# Side-chain swaps in a minibinder against a fungal ricin B lectin domain

## The starting interface

The starting design was a helical minibinder of 91 residues, modelled against a ricin B lectin domain-containing protein from Agaricomycetes. All structures and binding effects described here were computed, and none was measured.

Target sequence: MADIQSGGTYTIRNVKSETALDLSGGDNASIIGFNFHGGGNQQWTFEQQGSGKWVVRSKATGKYLDIDGEPGDGTRVIASDNAREWDIWRDQNDQSTFRFFVPDTKQNIDLSDHGNPEPGTPVTLWGTWEGTNQLWRIQPRKCSLLSTLRQKPYHDAKCEQIG

Starting binder sequence: QTLQDLGYPPTEEEKIALQKFLVFLRLLLIKALKERGIDRTYSSISNREGLAYFRSLSPEEREAIYRRFARGYSMYFSEEAMRRVFEEVRQ

Predicted structure:
């Protein structure tokens, strides 16, 4: 599994549910789990900062992965104009997976309701524990069902399914 | 209920667009309830409840919701697919 490259665009999928980190196009703010399709609202650009921390930005809107309020269990993860920095680490028990921490806390990104795979399940912060609903696979951008269905003047590379 | 009545199965695009619209309606209902002081979790609200909420709104409100949805997804779904979803849902 390759390292994350600064400026690279990736999909992010939950280990437990296999659903994608998805920015809802309806409100352009809600971060949810949704079945993978690889569209721009499931594509995230990672930009490493001078601090070594990461800013994560939606390909669809250019908005940043952020939180709604203070770090704590159940705090909603949202998209906003605030370029919040994240500590992104490989999990100690499964080096192929990642956790996204609010710096200086043990709060990390969690697919709520124990990783419920239902479309729309909210993504929140939660205190670190062993649940795989807090583990994420970060994979290079692949051709999506949506990008395949709605391509415009310049087209992307060939489709490749993610297994 | 759904896209069955045309004698033609929905495309993958239409299925995804329907799911996106239903998620959006549930999120809108959650927000509306919260503004009234009622907290409900996402999983406690069904697609049926989101649809019922949508159908209780005025035609102007329903069209405004559709326009937000269509704007947010214009790069991903054809206008035809989104309009078909809207027509099926507003019944």
């Amino acid at each position: 599994m390759a390292d994350i490259q600064s400026g690279g665009t990736y999909t992010i999928r939950n280990v437990k549910s296999e659903t994608a980190l998805d920015l809802s196009g309806g409100d352009n703010a809600s971060i949810i789990g949704f079945n993978f399709h690889g569209g721009g609202n499931q594509q995230w650009t990672f930009e490493q900062q001078g601090s070594g921390k990461w800013v994560v930005r939606s390909k669809a809107t250019g908005k940043y992965l952020d939180i709604d309020g203070e770090p704590g269990d159940g705090t909603r993860v949202i998209a906003s104009d605030n370029a919040r920095e994240w500590d992104i680490w490989r999990d100690q028990n499964d080096q192929s997976t990642f956790r996204f921490f609010v710096p200086d806390t043990k709060q990390n990104i969690d697919l709520s309701d124990h990783g419920n795979p239902e479309p729309g399940t909210p993504v929140t912060l939660w205190g670190t524990w062993e649940g795989t609903n807090q583990l994420w696979r970060i994979q290079p951008r692949k051709c999506s069902l949506l990008s395949t269905l709605r391509q415009k003047p310049y087209h992307d590379a060939k489709c490749e399914q993610i297994g | 209920q759904t896209l069955q009545d045309l004698g033609y199965p929905p495309t993958e695009e239409e299925k995804i667009a329907l799911q996106k619209f239903l998620v959006f309606l549930r999120l809108l209902l959650i927000k509306a309830l919260k503004e009234r002081g009622i907290d409900r979790t996402y999983s406690s609200i069904s697609n049926r409840e989101g649809l019922a909420y949508f159908r209780s709104l005025s035609p102007e409100e329903r069209e405004a919701i559709y326009r937000r949805f269509a704007r947010g997804y214009s790069m991903y779904f054809s206008e035809e697919a989104m309009r078909r979803v809207f027509e099926e849902v507003r019944q």

The binder's first helix lay across the target's Phe34 and His37. From this helix, Gln19 hydrogen-bonded to target Asn35, while Lys20 and Arg26 formed salt bridges with target Asp22 and Glu118, respectively. Binder Tyr42 covered the target loop from Pro119 to Pro122, Tyr73 met target Gly25, and Tyr76 and Phe77 reached target Leu146. Each new design was built on the best one so far, called the baseline, and compared with it.

## Aromatic contacts with the target's loops

The first design swapped binder glutamate 13 to aspartate, arginine 26 to phenylalanine and tyrosine 42 to tryptophan, and was predicted to bind much more weakly. No reliable complex emerged. Glu13 had made no steady contact, so the likelier causes were the removal of the charge facing target Glu118 and the larger ring against the Pro119 loop.

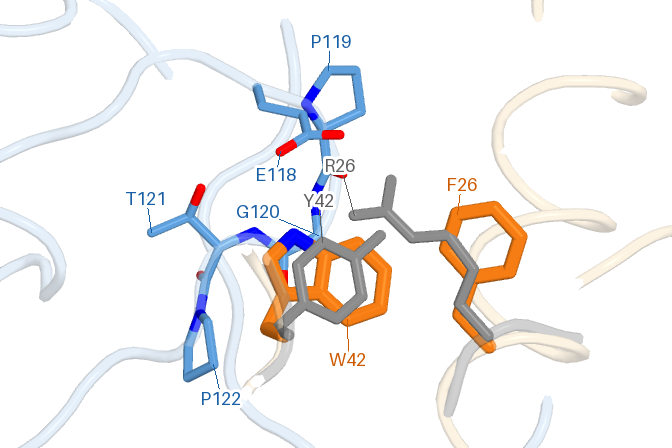
Tyrosine 42 to tryptophan and arginine 26 to phenylalanine, overlaid on the earlier pose near target Glu118 to Pro122, with old side chains gray, new ones orange and target residues blue. Throughout, dashed lines are the polar contacts of just the one model drawn; the description keeps to bonds found in a majority of the models.

Predicted affinity fell sharply when binder phenylalanine 77 and serine 78 both went to tryptophan. Phe77 had rested on target Leu146, and Ser78 had no stable partner. Two adjacent indoles may have crowded this loop, but the placement was too uncertain to tell.

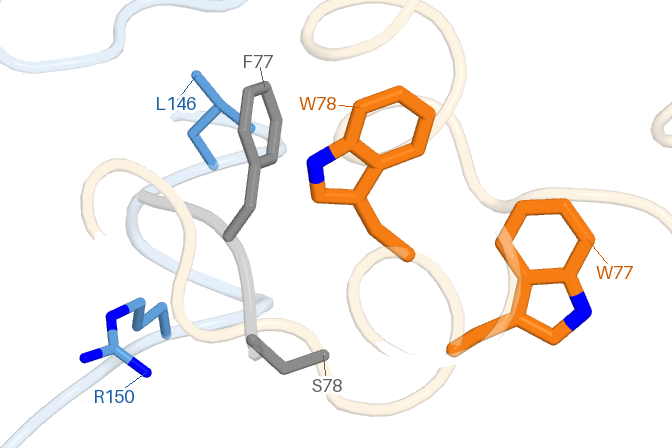
Phenylalanine 77 and serine 78 to tryptophan, overlaid on the earlier pose beside target Leu146 and Arg150.

Swapping binder phenylalanine 24 to tyrosine, serine 43 to arginine and tyrosine 73 to glutamate was predicted to weaken binding greatly. The original rings had lain against target Gly25 to Asp27, with Tyr73 hydrogen-bonded to the Gly25 backbone, while Ser43 only grazed the target. Without a dependable pose, the loss could not be traced to one swap.

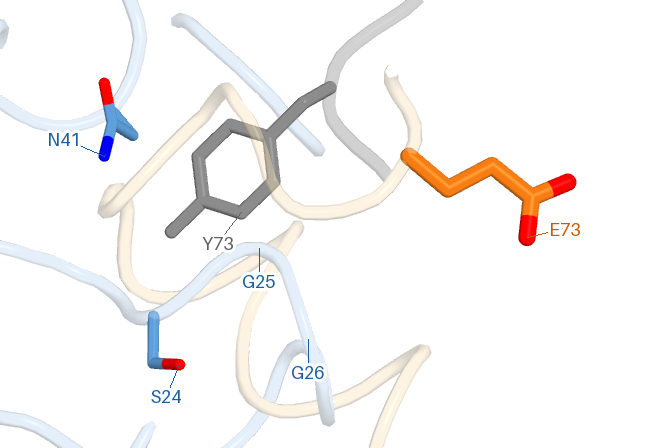
Tyrosine 73 to glutamate, overlaid on the earlier pose near target Ser24, Gly25, Gly26 and Asn41.

Another design took binder phenylalanine 24 to leucine, serine 43 to threonine and tyrosine 73 to phenylalanine, and computed binding went far down. It too lacked a credible pose. Phenylalanine has no hydroxyl to offer target Gly25, although either companion swap could also have been responsible.

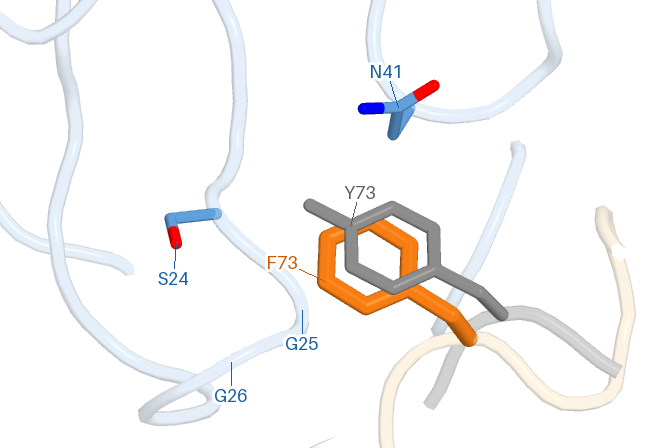
Tyrosine 73 to phenylalanine beside target Ser24, Gly25, Gly26 and Asn41.

## Helix 1 and the surface around target Phe34 and His37

With binder lysine 20 swapped to tyrosine and leucine 51 to arginine, the design was predicted to bind more tightly. Tyr20 gave up the salt bridge to target Asp22 but hydrogen-bonded to Asp22, His37 and Asn41, with its ring against Phe34 and His37. A rigid ring with a polar tip plausibly suited this mixed aromatic and polar site. Position 51 made no steady contact either way, though its contribution was not tested separately. Both swaps entered the baseline.

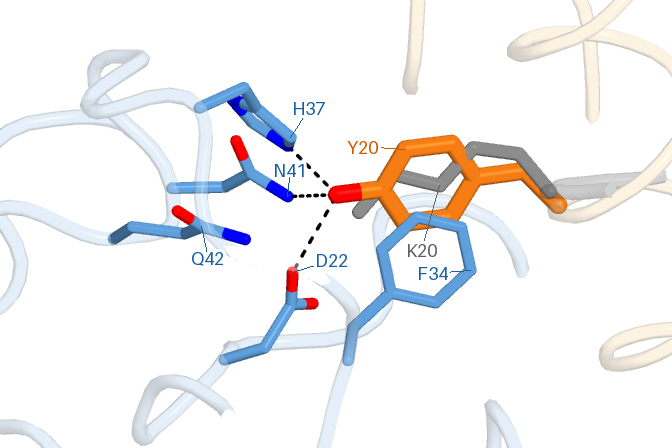
Lysine 20 to tyrosine among target Asp22, Phe34, His37, Asn41 and Gln42.

Binder isoleucine 16 to phenylalanine, together with glycine 72 to threonine, produced a large fall in predicted affinity. Ile16 had touched target Leu146 in this baseline, and Phe16 added Phe34 and His37. Thr72 gained a hydrogen bond to the target's Gly25 backbone, which the glycine had only brushed. These added contacts did not explain the loss.

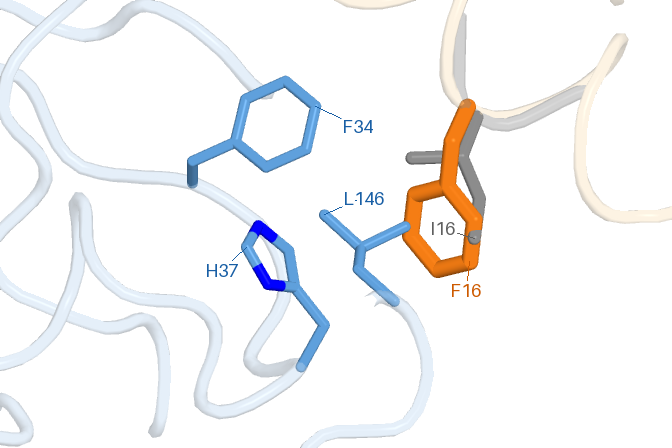
Isoleucine 16 to phenylalanine near target Phe34, His37 and Leu146.

A design combining binder tyrosine 20 to aspartate with tyrosines 73 and 76 to phenylalanine was predicted to bind far worse. It could not be placed with confidence. Three hydroxyls and one ring were gone, and the new carboxylate may have been repelled by target Asp22.

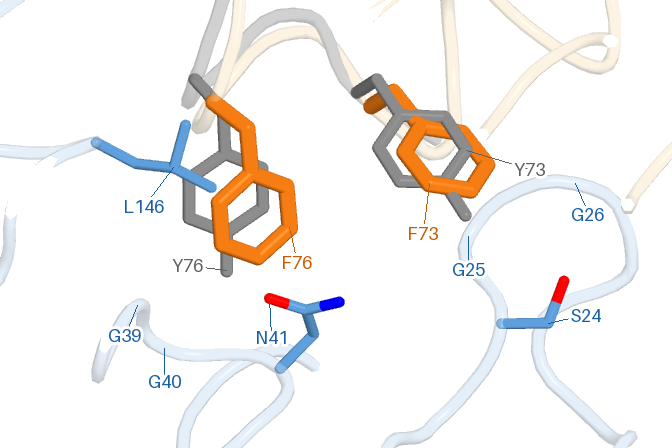
Tyrosines 73 and 76 to phenylalanine, overlaid on the earlier pose near target Ser24 to Gly26, Gly39 to Asn41 and Leu146.

## The glycine-rich loops and their neighbours

Computed binding was essentially unchanged after swapping binder phenylalanine 24 to serine and tyrosine 76 to tryptophan. The serine barely reached the target, where the ring had covered Gly26 and Asp27. Trp76 stayed against target Gly39, Gly40 and Leu146 without the tyrosine's backbone hydrogen bonds. Those bonds and the ring at 24 thus seemed dispensable, but the baseline was retained.

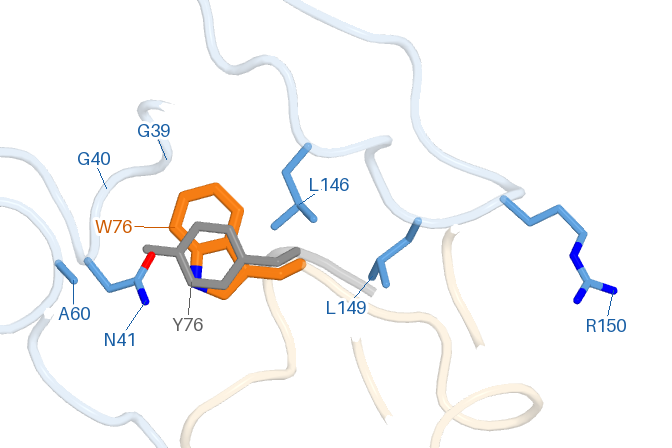
Tyrosine 76 to tryptophan near target Gly39 to Asn41, Leu146 and Arg150.

Binder tyrosine 73 to asparagine and tyrosine 76 to leucine likewise left predicted affinity about level. Asn73 still touched target Gly25 but made no hydrogen bond, and Leu76 nestled against target His37, Gly39, Asn41 and Leu146. Neither position appeared to require a ring, and the lost Gly25 bond alone now looked a poor explanation for the earlier declines. The baseline stood.

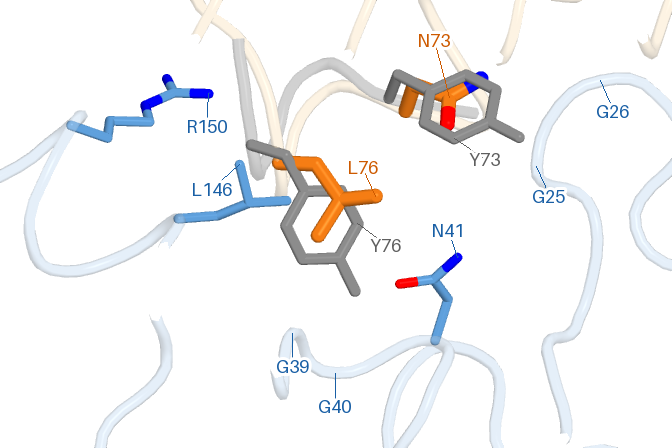
Tyrosine 76 to leucine and tyrosine 73 to asparagine near target Gly25, Gly26, Gly39 to Asn41 and Leu146.

Swapping binder isoleucine 30 and glutamate 35 to alanine and arginine 68 to glutamate was predicted to weaken binding. Positions 30 and 35 had no steady target partners. Arg68 had skirted target Gly25 to Asp27, whereas Glu68 grazed only Gly26. A negative charge near Asp27 may have been unfavorable, or the alanines may have affected the binder's own fold.

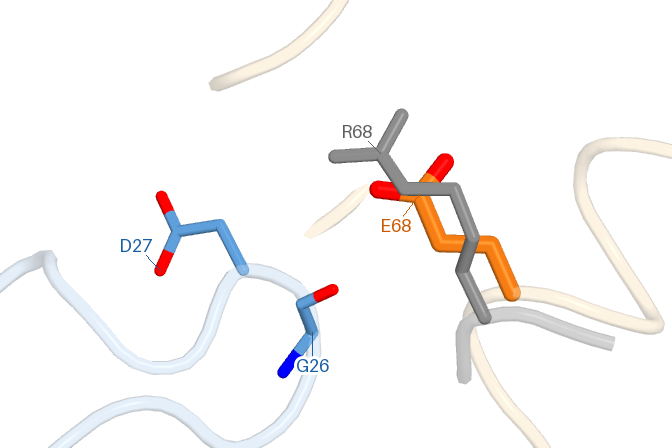
Arginine 68 to glutamate beside target Gly26 and Asp27.

## Contacts around target Glu118 and Pro119

Predicted affinity dropped steeply with binder isoleucine 16 to methionine and arginine 26 to tyrosine. Met16 traded target Leu146 for Phe34, His37 and Leu149, while Tyr26 lost the Glu118 salt bridge and found no replacement. Binder Leu27 gained target Ser30, but Tyr42 slipped off target Pro119 and Tyr76 off Gly39. The salt bridge may have helped hold the binder in register.

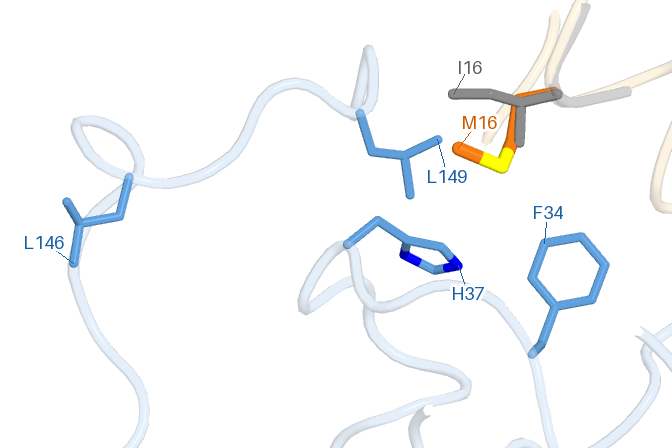
Isoleucine 16 to methionine among target Phe34, His37, Leu146 and Leu149.

The design carrying binder tyrosine 42 to serine, tyrosine 76 to phenylalanine and serine 78 to aspartate was predicted to bind much worse. Ser42 lost all steady contact with the target's Pro119 loop. Phe76 kept nonpolar contacts, Asp78 gained a salt bridge to target Lys152, and binder Arg26 bonded to the Pro119 backbone. Since position 76 had tolerated other swaps, the missing ring at 42 was the leading suspect.

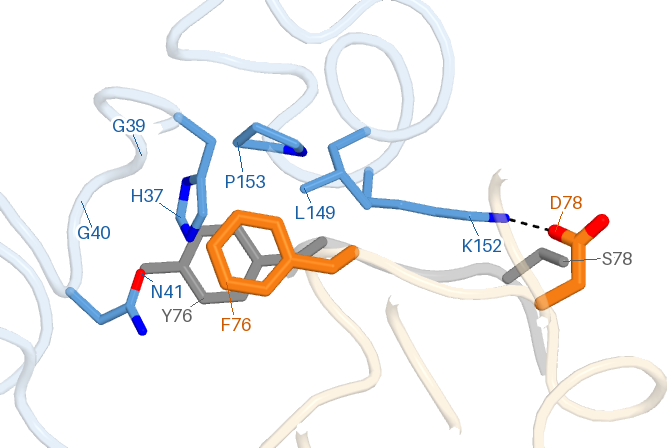
Tyrosine 76 to phenylalanine and serine 78 to aspartate near target His37, Gly39 to Asn41, Leu149 and Lys152.

Computed binding went down for binder tyrosine 42 to phenylalanine, glycine 50 to alanine and arginine 68 to glutamate. Phe42 still covered target Gly120 to Pro122 but lost Pro119 and its backbone hydrogen bond. Binder Tyr20 also lost its packing against target His37, and Tyr76 against Gly39. Ala50 made no steady contact and Glu68 only marginal ones. Because Glu68 had featured in an earlier decline, the missing hydroxyl could not take sole blame.

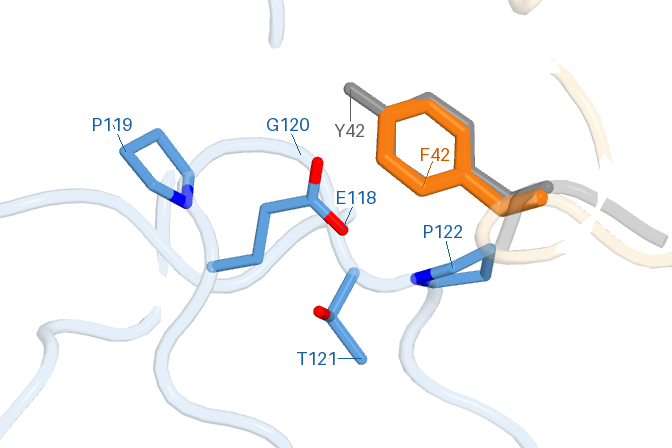
Tyrosine 42 to phenylalanine against target Glu118 to Pro122.

## The middle of helix 1

Binder tyrosine 20 to phenylalanine, leucine 27 to methionine and arginine 68 to leucine gave a design predicted to bind far more weakly. No trustworthy pose was found. Leu27 and Arg68 had touched the target only lightly, which pointed to the hydroxyl that had linked Tyr20 to target Asp22, His37 and Asn41.

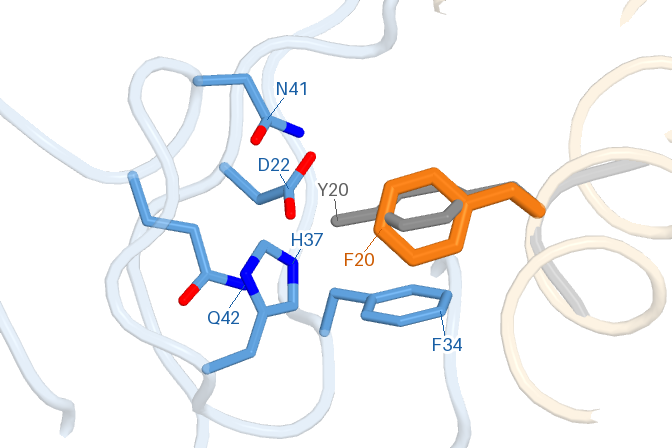
Tyrosine 20 to phenylalanine, overlaid on the earlier pose among target Asp22, Phe34, His37 and Asn41.

Swapping binder phenylalanine 24 to alanine and arginine 26 to isoleucine was predicted to weaken binding substantially. Neither new residue held the target, the binder shifted, and its Tyr76 no longer lay against target Asn41. A small residue had been tolerated at 24, so the broken salt bridge to target Glu118 was the more probable cause.

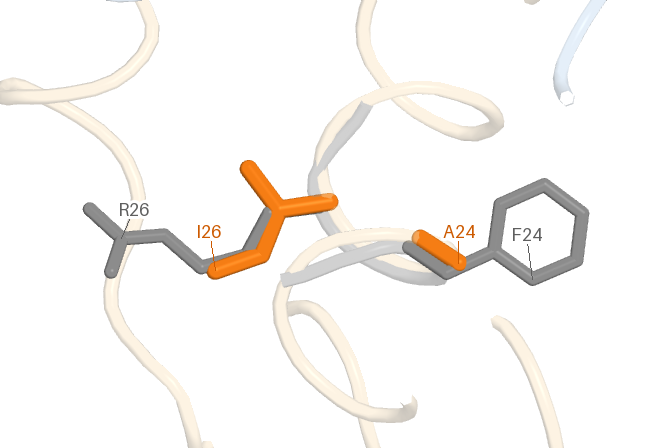
Phenylalanine 24 to alanine and arginine 26 to isoleucine, with the old binder overlaid on the new pose and no target residue close enough to draw.

When binder tyrosine 20 to phenylalanine was paired with phenylalanine 77 to leucine, predicted affinity fell markedly. Again the binder had no convincing placement. Position 77 had bonded to target Arg150 through its backbone, which leucine could in principle also do. This reinforced the case for the Tyr20 hydroxyl without isolating it.

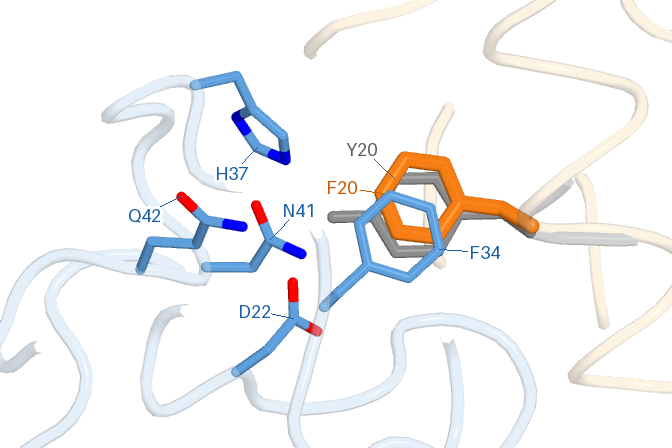
Tyrosine 20 to phenylalanine, overlaid on the earlier pose beside target Asp22, Phe34, His37, Asn41 and Gln42.

Binder phenylalanine 24 to glutamate, isoleucine 30 to lysine and serine 78 to glutamate were together predicted to strengthen binding. Where the ring had only rested on the target, Glu24 hydrogen-bonded to target Ser24 and the Gly26 backbone. Binder Arg68 also engaged, bonding to that backbone and lying against target Gly26 and Asp27. Lys30 made no steady contact, and Glu78 just grazed target Arg150. Polar partners plausibly suited this exposed loop, although no swap was tested alone. All three joined the baseline.

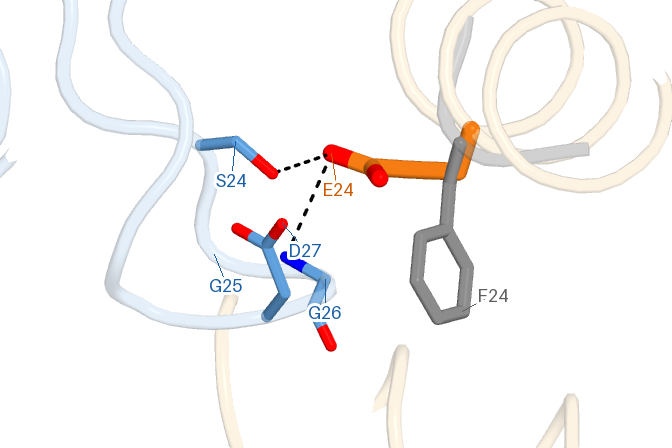
Phenylalanine 24 to glutamate beside target Ser24, Gly25, Gly26 and Asp27.

## The resulting interface

This last design was the best overall, with a confidently modelled interface and much higher predicted affinity than the start. It carried five swaps in the binder: lysine 20 to tyrosine, phenylalanine 24 to glutamate, isoleucine 30 to lysine, leucine 51 to arginine and serine 78 to glutamate.

Final binder sequence: QTLQDLGYPPTEEEKIALQYFLVELRLLLKKALKERGIDRTYSSISNREGRAYFRSLSPEEREAIYRRFARGYSMYFEEEAMRRVFEEVRQ

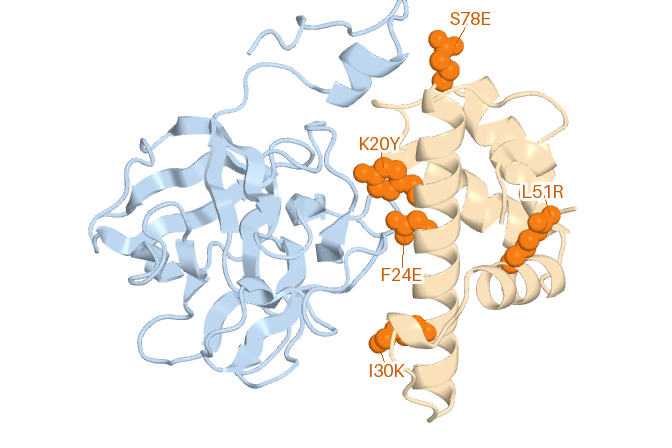
The final complex, with the target pale blue, the binder pale orange and side chains that differ from the start as orange spheres.

The predictions favored three binder anchors: tyrosine at 20, with its ring on target Phe34 and His37 and hydrogen bonds to Asp22, His37 and Asn41; arginine at 26, opposite target Glu118; and tyrosine at 42, along the target's Pro119 loop. They also favored binder Glu24 and Arg68 as hydrogen-bonding partners for the target's Ser24 to Asp27 loop. Binder Gln19 and Val23, never varied, completed the contact around target Phe34, while positions 73 and 76 accepted some quite different side chains.

Always in combination with other swaps, the predictions disfavored removing the hydroxyl at binder position 20 or 42, losing the charge at 26, placing an acid at 68, and replacing Ile16 or Phe77. Extra contacts alone did not ensure tighter predicted binding, and the better designs paired hydrogen-bonding side chains with the target's polar groups while keeping the Glu118 salt bridge and the Pro119 contact intact.